The target is a bacterial toxin of the RelE/ParE family, part of a type II toxin-antitoxin system; the chain shown may be one domain of it.

Target sequence: MAEVSIRFHPLAAEEAEAARSWYFQRNASLSDAFLQELDVAVRNIAEGPERWPSFHSRFRRYLLRRFPFSVVYRSKGAVIEVLAVAHHRRKPGYWRDR

The binder is an antibody Fv with a heavy chain (HC) and a light chain (LC), each numbered sequentially from its first residue.

Starting design: VH: QVQLQESGPGLVKPSETLSLTCTVSGGKINREIERWTWIRQSPGKGLEWIGHITYSGSTNYNPSLKSRLTISIDTSKTQFSLKLSSVTAADTAIYYCVRSFNAYSYLIWGQGTMVTVSS VL: DIQMTQSPSSLSASVGDRVTITCQASQDIDDYLNWYQQKPGKAPKLLIYDASNLHTGVPSRFSGSGSGTDFTFTISSLQPEDIATYFCQHYDDTRAAFGGGTKVEIK

The two are predicted to dock like this:
């Protein structure tokens, strides 16, 4: 099966880096674990983008297991756009206009 | 905090190989979503994306440089490198190493190192 | 392969002037185009992403527009701190291409 392409929205990439940096300041092992779960999330989304729950109509959400973050994405042709790496305390749908 | 530092000779003779290393500190090279990237900037061409490499060794190169270009990675030393063969004065530039997500979100830049190609 | 043609290569304007910079892509790139500001001796700083969206903390005098092949970057009222070189950048999942840059100076 052909792999889909993953595109990180610039603000989603910044959210991921901000989370990584926050965890690193607490414990470097948490930072590594966060990035590992994010990497797994991106791979799982790429392998089966339609497997994960619909979220706010035309978006989908992948929940990280150990961290209070979701990867919010949508399909745009052959490209999967990651719109947010969203902390669960953020306002729902803040990323909709991205 | 992840930091990137370029190192290598500042002067390279024409027709020789330019070789640079980027050392990554405060983090690891172990995630496939990261792109370990080289970008250069010269007075004649401005900013130019050179290429990148992933943790697994997958590379993408600027087509204009591809025939002369090798990017490699050493995850155990947390380093990645650039080799550009058969250099000319047109390769004189400041070379930056950059950590990005995918090919295009340039989040962390090195300080840059000037490379001059001159006889 | 995608080529970005940026114009002008340099310009000189007075404080308060409206400044316009353009980029043309060699083929349709949808809205996958960023604008960067670079001050001497510094790494480039993202100003506008995906053609028209202002990056966090960027003053509202900066704006971008366009899609497809023709893109415009505007400074509505040029300030002394805006002296810099500005670059457009096309990107996709495998590569990026920069425009040639526009050096902006104050008269």
């Amino acid at each position: 099966m052909a792999e889909v392409s993953i595109r990180f929205h610039p603000l989603a990439a910044e959210e991921a880096e901000a989370a990584r940096s926050w965890y690193f300041q607490r414990n470097a092992s948490l930072s590594d674990a966060f990035l590992q779960e994010l990497d797994v999330a991106v791979r799982n989304i790429a392998e089966g983008p339609e497997r994960w729950p619909s979220f706010h109509s035309r978006f989908r959400r992948y929940l990280l297991r150990r961290f209070p973050f979701s990867v919010v994405y949508r399909s745009k042709g052959a490209v999967i756009e990651v719109l947010a790496v969203a902390h669960h305390r953020r306002k729902p749908g803040y990323w909709r206009d991205r | 905090q992840v930091q990137l530092q370029e190192s290598g000779p500042g002067l390279v003779k024409p027709s020789e190989t330019l070789s640079l290393t980027c050392t990554v500190s405060g983090g690891k090279i172990n995630r496939e979503i990261e792109r370990w990237t080289w970008i250069r900037q010269s007075p004649g061409k401005g900013l130019e994306w050179i290429g990148h490499i992933t943790y697994s060794g997958s590379t993408n190169y600027n087509p204009s440089l591809k025939s002369r270009l090798t990017i490699s990675i050493d995850t155990s030393k947390t380093q990645f490198s650039l080799k550009l063969s058969s250099v000319t004065a047109a390769d004189t530039a400041i070379y930056y190493c950059v950590r990005s997500f995918n090919a295009y979100s340039y989040l962390i830049w090195g300080q840059g190192t000037m490379v001059t190609v001159s006889s | 392969d995608i080529q970005m043609t940026q114009s002008p290569s340099s310009l000189s304007a007075s404080v308060g002037d409206r400044v316009t910079i353009t980029c043309q892509a060699s083929q349709d790139i949808d809205d996958y185009l960023n604008w960067y500001q670079q001050k001497p001796g510094k790494a480039p700083k993202l100003l506008i992403y995906d053609a028209s969206n202002l990056h966090t903390g960027v003053p509202s005098r900066f704006s971008g527009s366009g899609s497809g092949t023709d893109f415009t970057f505007t400074i509505s009222s040029l300030q002394p701190e805006d002296i810099a070189t500005y670059f457009c950048q096309h990107y996709d999942d495998t590569r990026a291409a920069f425009g040639g840059g526009t050096k902006v100076e104050i008269k």

The binder covers a surface built mostly from two target helices, one running from P10 through R20 to F24 and the other from D32 to V42, with strand residues R7 and F8 at the edge. Greasy spots (L11, A13, L35, L38, V42) sit among acids (E14, E17, D32, D39) and bases (R7, R20). The HC spans both helices; the LC sits over R7 to L11 and E14. Every structure and binding effect described here is computed, not measured in a laboratory.

Each step changes the current lead, which at first is the starting design. A substitution stays only if the variant becomes the new lead.

## Step 1: HC R31Y and R35Y

Problem: HC R31 H-bonds to the backbone of target D32 and lies against L35, Q36 and D39. HC R35 touches nothing on the target. Suppose someone swapped in R31Y and R35Y. Would that be an upgrade for binding?

Solution: Yes, a large predicted upgrade, and both substitutions carry forward. Y31 keeps all of R31's contacts and also rests on D32, while HC N102 now reaches F8. Y35 still touches nothing. An aromatic ring probably suits the mixed patch around L35, but the two changes are not separated.

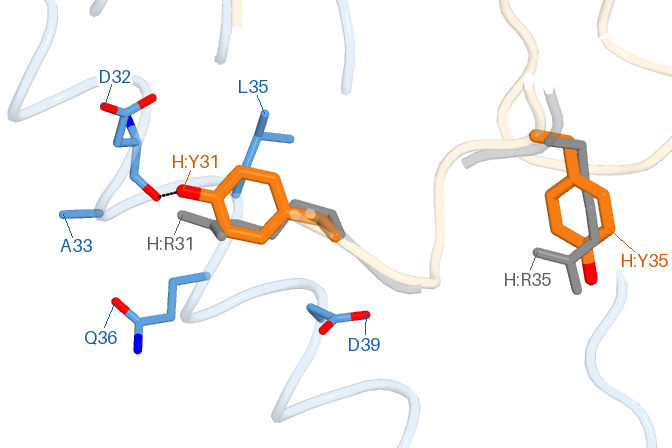
HC R31Y and R35Y near target D32, A33, L35, Q36 and D39, with the old side chains gray, the new ones orange and the target blue. Here and below, any dashes link polar atoms that lie close in one sampled model; the text counts only contacts that most of the models share.

## Step 2: HC E32D

Problem: HC E32 H-bonds to target D39 through its own backbone. Tell me whether E32D leaves the binder binding the target better or worse than the current lead.

Solution: Better, by prediction, so D32 joins the lead. The backbone H-bond to D39 remains. Elsewhere, HC G26 gains a backbone H-bond to R20, and HC S105 now meets P10 and H-bonds to the backbone of F8; HC Y104 loses R7 and F8, and HC L107 loses E14. The acid is only one carbon shorter, and the mixed contact changes don't clearly explain the gain.

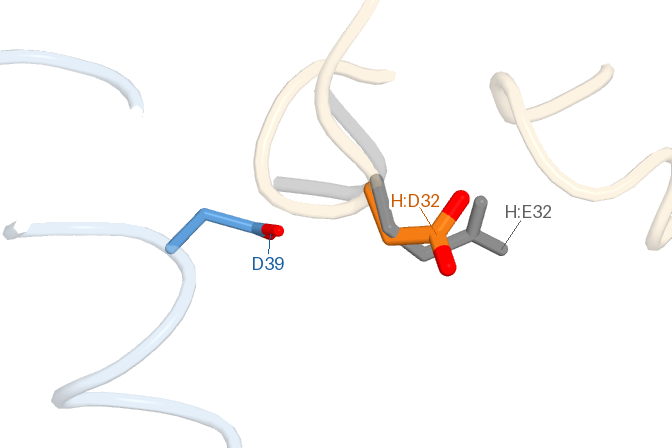
HC E32D near target D39.

## Step 3: HC I29H

Problem: HC I29 has no lasting contact with the target. In what direction, if any, would I29H move binding to the target?

Solution: Downward, and far, in the model; I29 stays. H29 makes no contact either, but its neighbor HC K28 trades a salt bridge with target D32 for a backbone H-bond to it, and HC S105 loses its H-bond to F8. Losing that charge pairing may account for part of the drop.

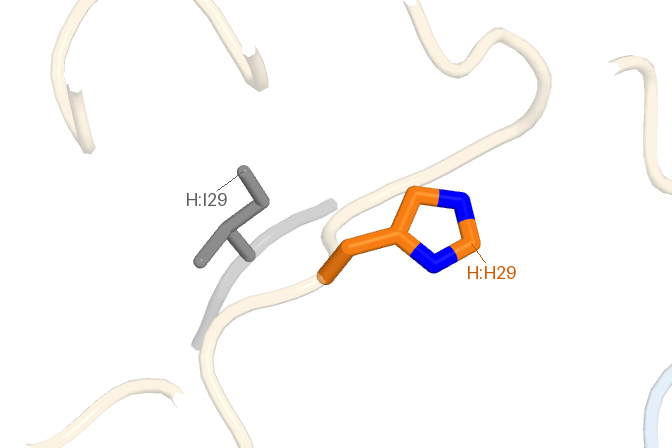
HC I29H, with no target residue close enough to be drawn.

## Step 4: LC T56G

Problem: LC T56 only grazes target E14. Tag the T56G variant with one of: better, worse, tie.

Solution: Worse, with a large predicted loss, so T56 stays. G56 has no side chain and meets nothing on the target. So slight a lost contact doesn't explain so big a drop.

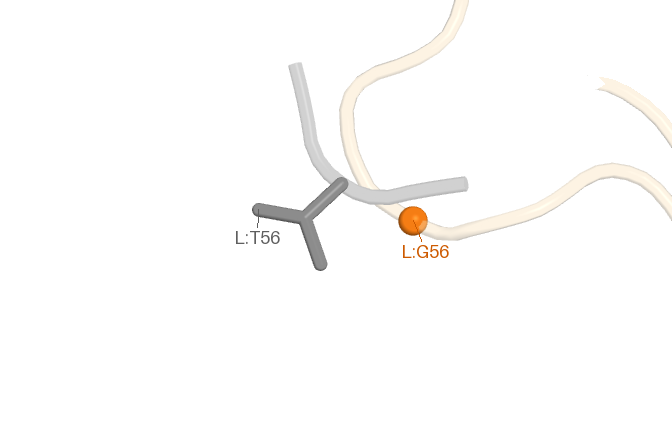
LC T56G, with no target residue close enough to be drawn.

## Step 5: HC I33P

Problem: HC I33 nestles against target L38, D39 and V42 and makes a backbone H-bond to D39. For my report I need a short answer, if you would be so kind: what is the expected effect of I33P on binding?

Solution: Expected to diminish binding severely; I33 stays. The model can't place this variant reliably, so its new contacts are unknown. A likely reason is that proline's smaller side chain fills the greasy patch at L38 and V42 less well.

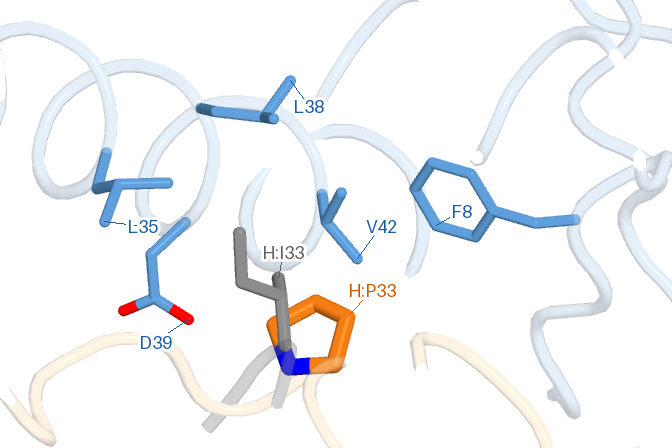
HC I33P near target F8, L35, L38, D39 and V42.

## Step 6: HC K28I

Problem: HC K28 lies along target D32 and forms a salt bridge with it. I was wondering whether you might tell me if the K28I change makes this binder a weaker binder of the target.

Solution: Yes, a weaker binder by prediction, though the loss is less severe than in the three steps before; K28 stays. I28 hardly meets D32. HC Y31 picks up an H-bond to D32 and HC L107 reaches A13 and E14, but HC S105 loses its H-bond to F8. Isoleucine has no charge to pair with the acid, which probably matters.

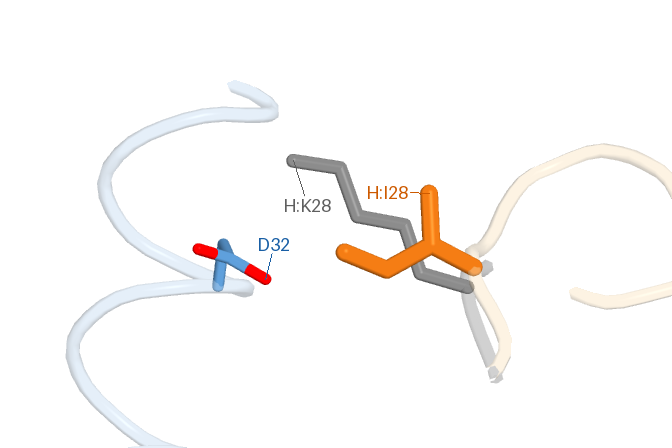
HC K28I near target D32.

## Step 7: HC R99A

Problem: HC R99 forms a salt bridge with target E17, though it also sits near R20, which carries the same charge. Suppose someone swapped in R99A. Would that be an upgrade for binding?

Solution: No, a large predicted downgrade, and R99 stays. The variant's position on the target is uncertain, so no new contacts can be read. Alanine is small and uncharged, so losing the pairing with E17 is the likely cause.

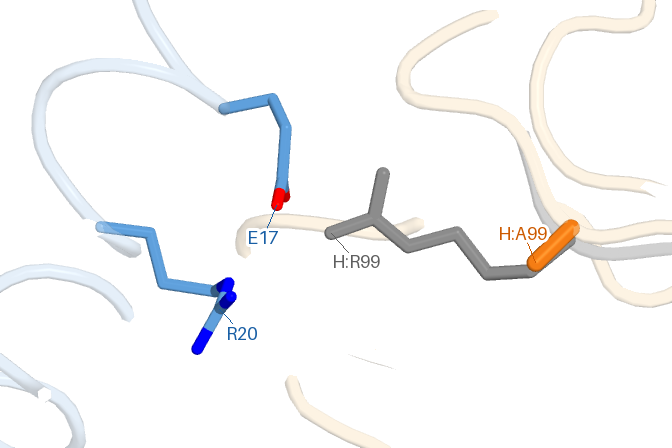
HC R99A near target E17 and R20.

## Step 8: HC G26D and I29H, LC H55F

Problem: HC G26 makes a backbone H-bond to target R20, HC I29 touches nothing, and LC H55 H-bonds to E14. Tell me whether G26D, I29H and H55F together leave the binder binding the target better or worse than the current lead.

Solution: Better, by prediction, and all three carry forward. The binder shifts on the target. D26 keeps the backbone H-bond, adds a salt bridge with R20 and touches F24, despite sitting near the like-charged E17. H29 now rests on R20, and F55 covers P10, L11 and E14. HC K28 loses its salt bridge with D32 but stays against it. The new acid-base pair plausibly helps, but nothing here divides the credit.

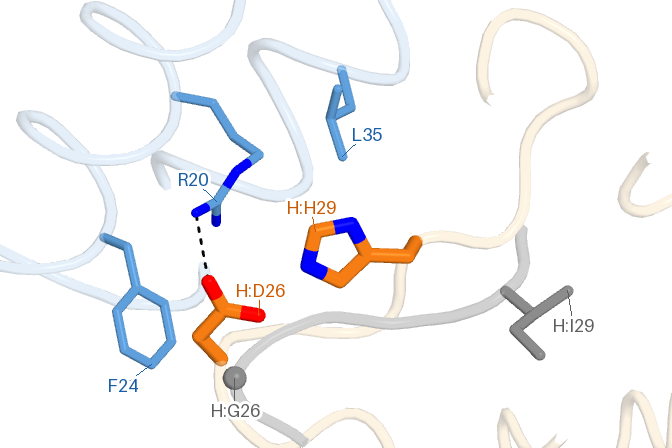
HC G26D and I29H near target R20, F24 and L35.

## Step 9: HC K28F and R99N, LC F55Y

Problem: HC K28 lies against target D32, HC R99 pairs with E17, and LC F55 covers P10, L11 and E14. In what direction, if any, would K28F, R99N and F55Y move binding to the target?

Solution: Sharply downward, by prediction; none is kept. F28 and N99 find no lasting contact, and Y55 holds only E14. HC D26 also loses its backbone H-bond to R20. Neutral asparagine can't form the salt bridge with E17, a likely contributor, though the three effects stay tangled.

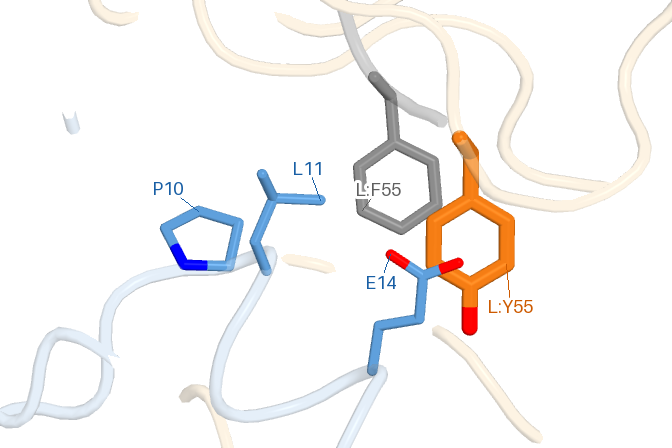
LC F55Y near target P10, L11 and E14.

## Step 10: HC Y31G, LC Y49R and T56I

Problem: HC Y31 lies on target L35, Q36 and D39; LC Y49 covers H9, P10 and L11; LC T56 now both touches E14 and H-bonds to it. Tag the Y31G, Y49R and T56I variant with one of: better, worse, tie.

Solution: Worse, by a large predicted margin, and the lead is unchanged. The model doesn't settle on a reliable placement, so the new contacts are unknown. Glycine has no side chain to cover L35, which may contribute, but no single change can be blamed.

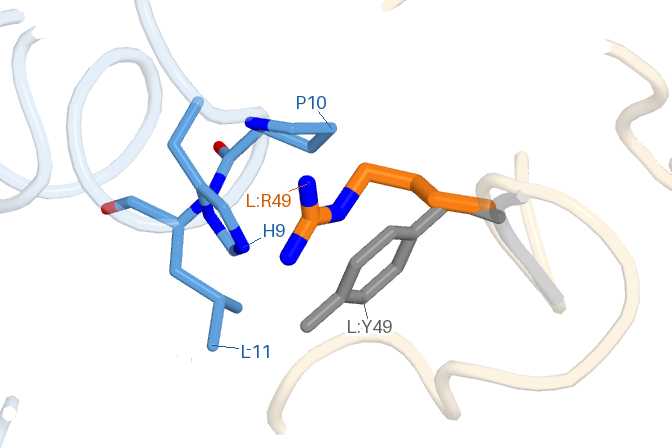
LC Y49R near target H9, P10 and L11.

## Step 11: HC D26G, LC R95L

Problem: HC D26 holds target R20 by a salt bridge and a backbone H-bond, and touches F24. LC R95 meets nothing. For my report I need a short answer, if you would be so kind: what is the expected effect of D26G and R95L on binding?

Solution: Expected to diminish binding greatly; both are dropped. G26 keeps only the backbone H-bond, HC H29 leaves R20, and L95 still meets nothing. Glycine has no charge to offer R20, so D26G is the likelier culprit, though this pair can't prove it.

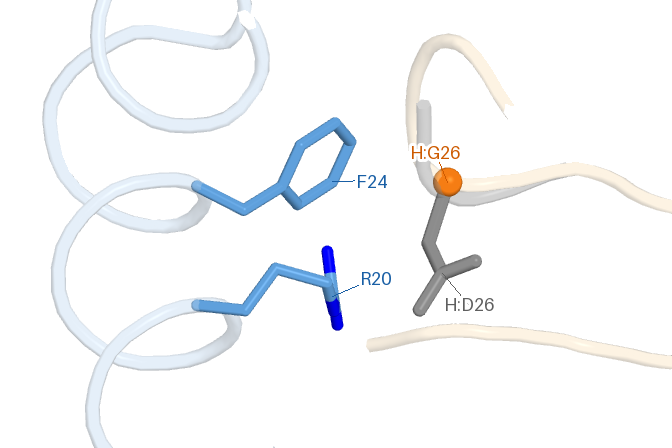
HC D26G near target R20 and F24.

## Step 12: HC Y31R and F101I, LC T56V

Problem: HC Y31 lies on target L35, Q36 and D39; HC F101 fills a pocket of F8, A13, A16, E17 and L35; LC T56 touches and H-bonds to E14. I was wondering whether you might tell me if the Y31R, F101I and T56V change makes this binder a weaker binder of the target.

Solution: Yes, a much weaker binder by prediction, so the lead stands. R31 H-bonds to the backbone of D32 but loses Q36, I101 loses E17 and L35, and V56 keeps E14 without the H-bond. Isoleucine is smaller than phenylalanine and may fill the pocket less fully, but the blame is shared.

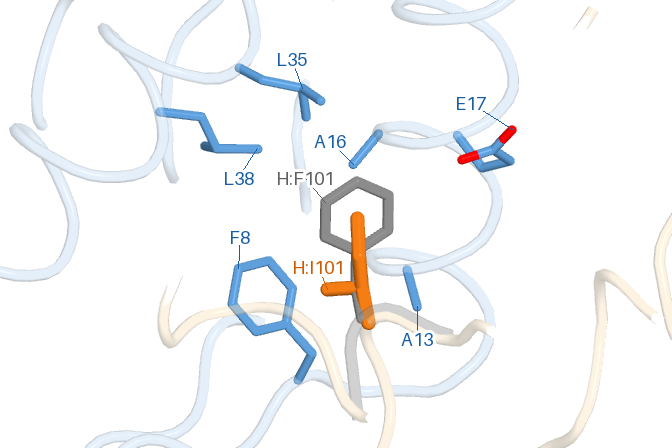
HC F101I near target F8, A13, A16, E17, L35 and L38.

## Step 13: HC Y31W and I108R, LC F55Y

Problem: HC Y31 lies on target L35, Q36 and D39, HC I108 rests on E17, and LC F55 covers P10, L11 and E14. Suppose someone swapped in Y31W, I108R and F55Y. Would that be an upgrade for binding?

Solution: No, a large predicted downgrade; none is kept. The variant has no dependable placement, so its contacts can't explain the loss or say which substitution causes it.

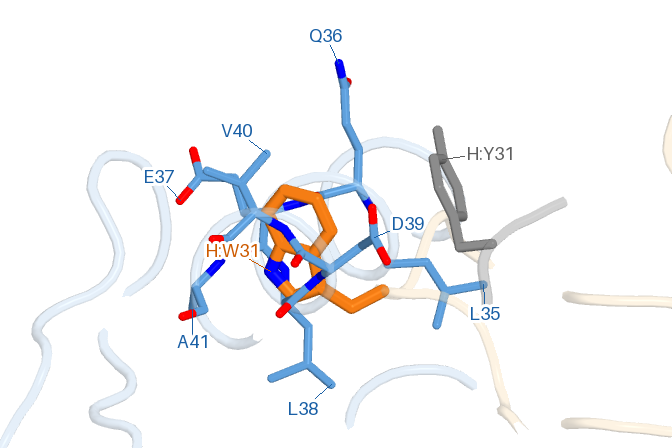
HC Y31W near target L35, Q36, E37, L38, D39, V40 and A41.

## Step 14: HC K28L

Problem: HC K28 lies against target D32, now without a salt bridge. Tell me whether K28L leaves the binder binding the target better or worse than the current lead.

Solution: Worse, by a wide predicted margin, so K28 stays. L28 loses D32 altogether. HC D26 loses its backbone H-bond to R20 and HC Y104 its H-bond to the backbone of F8, while HC H29 gains L35. Uncharged leucine is probably a poor neighbor for an acid.

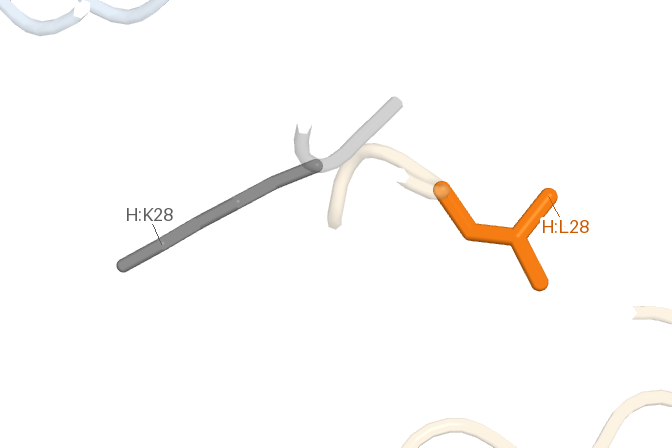
HC K28L, with no target residue close enough to be drawn.

## Step 15: HC D26G and S105V

Problem: HC D26 pairs with target R20 and touches F24; HC S105 sits on P10. In what direction, if any, would D26G and S105V move binding to the target?

Solution: Steeply downward, in the model, and neither is kept. V105 still sits on P10. G26 keeps its backbone H-bond to R20 but loses the salt bridge and F24. HC V2 reaches R20, yet HC H29 leaves it. The missing charge again looks the likelier cause.

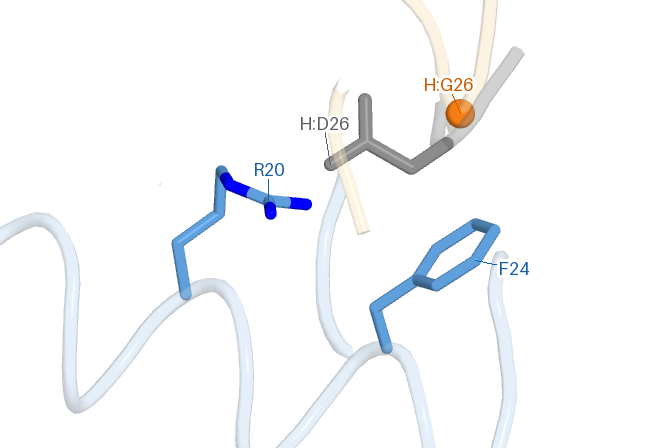
HC D26G near target R20 and F24.

## Step 16: HC D26G, LC F55Y

Problem: HC D26 has the same hold on target R20 and F24, and LC F55 covers P10, L11 and E14. Tag the D26G and F55Y variant with one of: better, worse, tie.

Solution: Worse, with a large predicted loss; the lead stands. G26 retains only the backbone H-bond, and Y55 lets go of P10. Tyrosine is more polar than phenylalanine, but its share of the loss can't be read here.

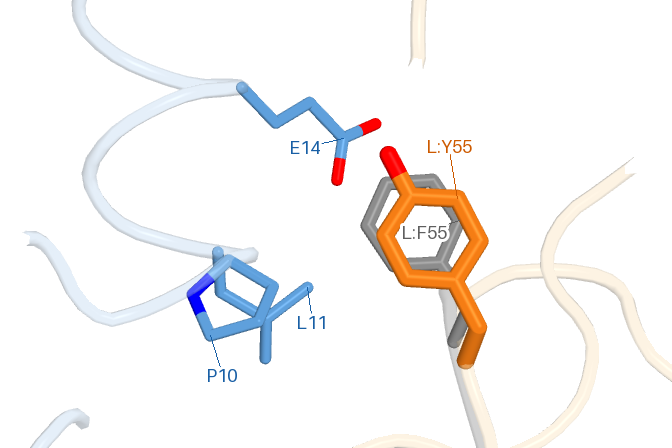
LC F55Y near target P10, L11 and E14.

## Step 17: HC D26G

Problem: Now HC D26, with its salt bridge to target R20 and its touch on F24, changes alone. For my report I need a short answer, if you would be so kind: what is the expected effect of D26G on binding?

Solution: Expected to diminish binding greatly, so D26 stays. The backbone H-bond to R20 survives, and HC Y31 gains an H-bond to the backbone of D32, but the salt bridge, F24 and HC H29's contact with R20 all go. This substitution is enough by itself for a large predicted loss, probably because the acid that answers R20 is gone.

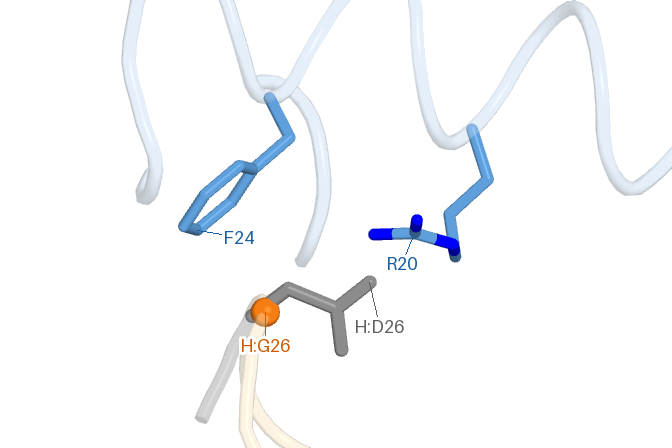
HC D26G near target R20 and F24.

## Step 18: HC H29Y and Y31R

Problem: HC H29 rests on target R20, and HC Y31 on L35, Q36 and D39. I was wondering whether you might tell me if the H29Y and Y31R change makes this binder a weaker binder of the target.

Solution: Yes, a much weaker binder by prediction, and both are dropped. Y29 loses R20. R31 keeps Y31's contacts and adds an H-bond to the backbone of D32, while HC Y104 loses its H-bond to F8. Other contacts appear elsewhere, so the tally doesn't clearly explain the drop.

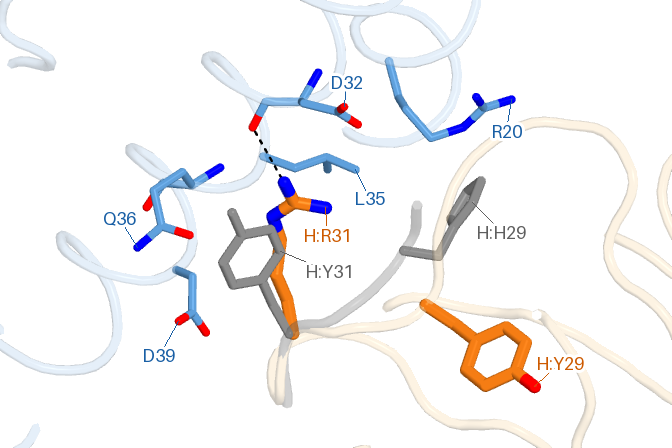
HC Y31R and H29Y near target R20, D32, L35, Q36 and D39.

## What this target wants from a binder

The overall best is the lead from step 8, predicted to bind far better than the start. It carries HC G26D, I29H, R31Y, E32D and R35Y, and LC H55F.

Final design: VH: QVQLQESGPGLVKPSETLSLTCTVSDGKHNYDIEYWTWIRQSPGKGLEWIGHITYSGSTNYNPSLKSRLTISIDTSKTQFSLKLSSVTAADTAIYYCVRSFNAYSYLIWGQGTMVTVSS VL: DIQMTQSPSSLSASVGDRVTITCQASQDIDDYLNWYQQKPGKAPKLLIYDASNLFTGVPSRFSGSGSGTDFTFTISSLQPEDIATYFCQHYDDTRAAFGGGTKVEIK

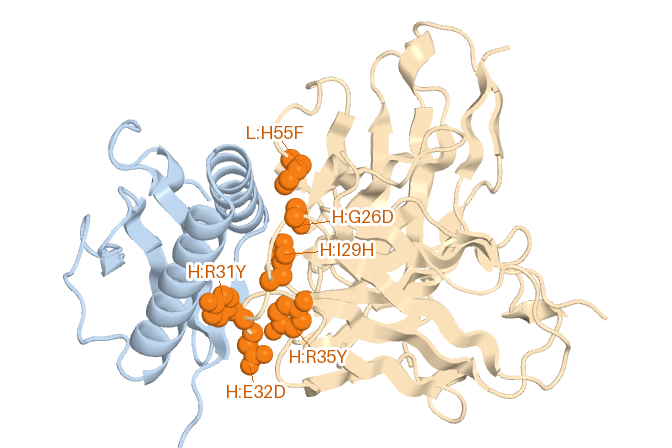
The whole final complex, with the target pale blue, the binder pale orange and the side chains that differ from the start as orange spheres.

The predictions favor matching charge with charge. At HC 26 they favor an acid facing target R20: glycine loses heavily there, even as the only change. At HC 99 they favor arginine facing E17, since alanine alone loses heavily and asparagine fails in company. At HC 28 they favor lysine beside D32: isoleucine and leucine each lose alone, and phenylalanine fails in company.

Between the charges, greasy and aromatic side chains suit the surface. HC I33 fills the patch at L38 and V42, where proline does badly. HC Y31 covers L35, Q36 and D39; glycine, arginine and tryptophan all fail there, but only alongside other changes. HC F101 and LC Y49 hold broad contacts, and their replacements were likewise never tried alone. LC F55 covers P10 and L11, and whether tyrosine would serve as well stays open.

Two positions call for care. LC T56 is best left alone: glycine loses heavily there, although the contacts don't show why. Histidine at HC 29 loses by itself in an earlier lead yet belongs to the winning trio, so its value seems to depend on its neighbors. Above all, the predictions advise against removing a charge that faces an opposite one on the target.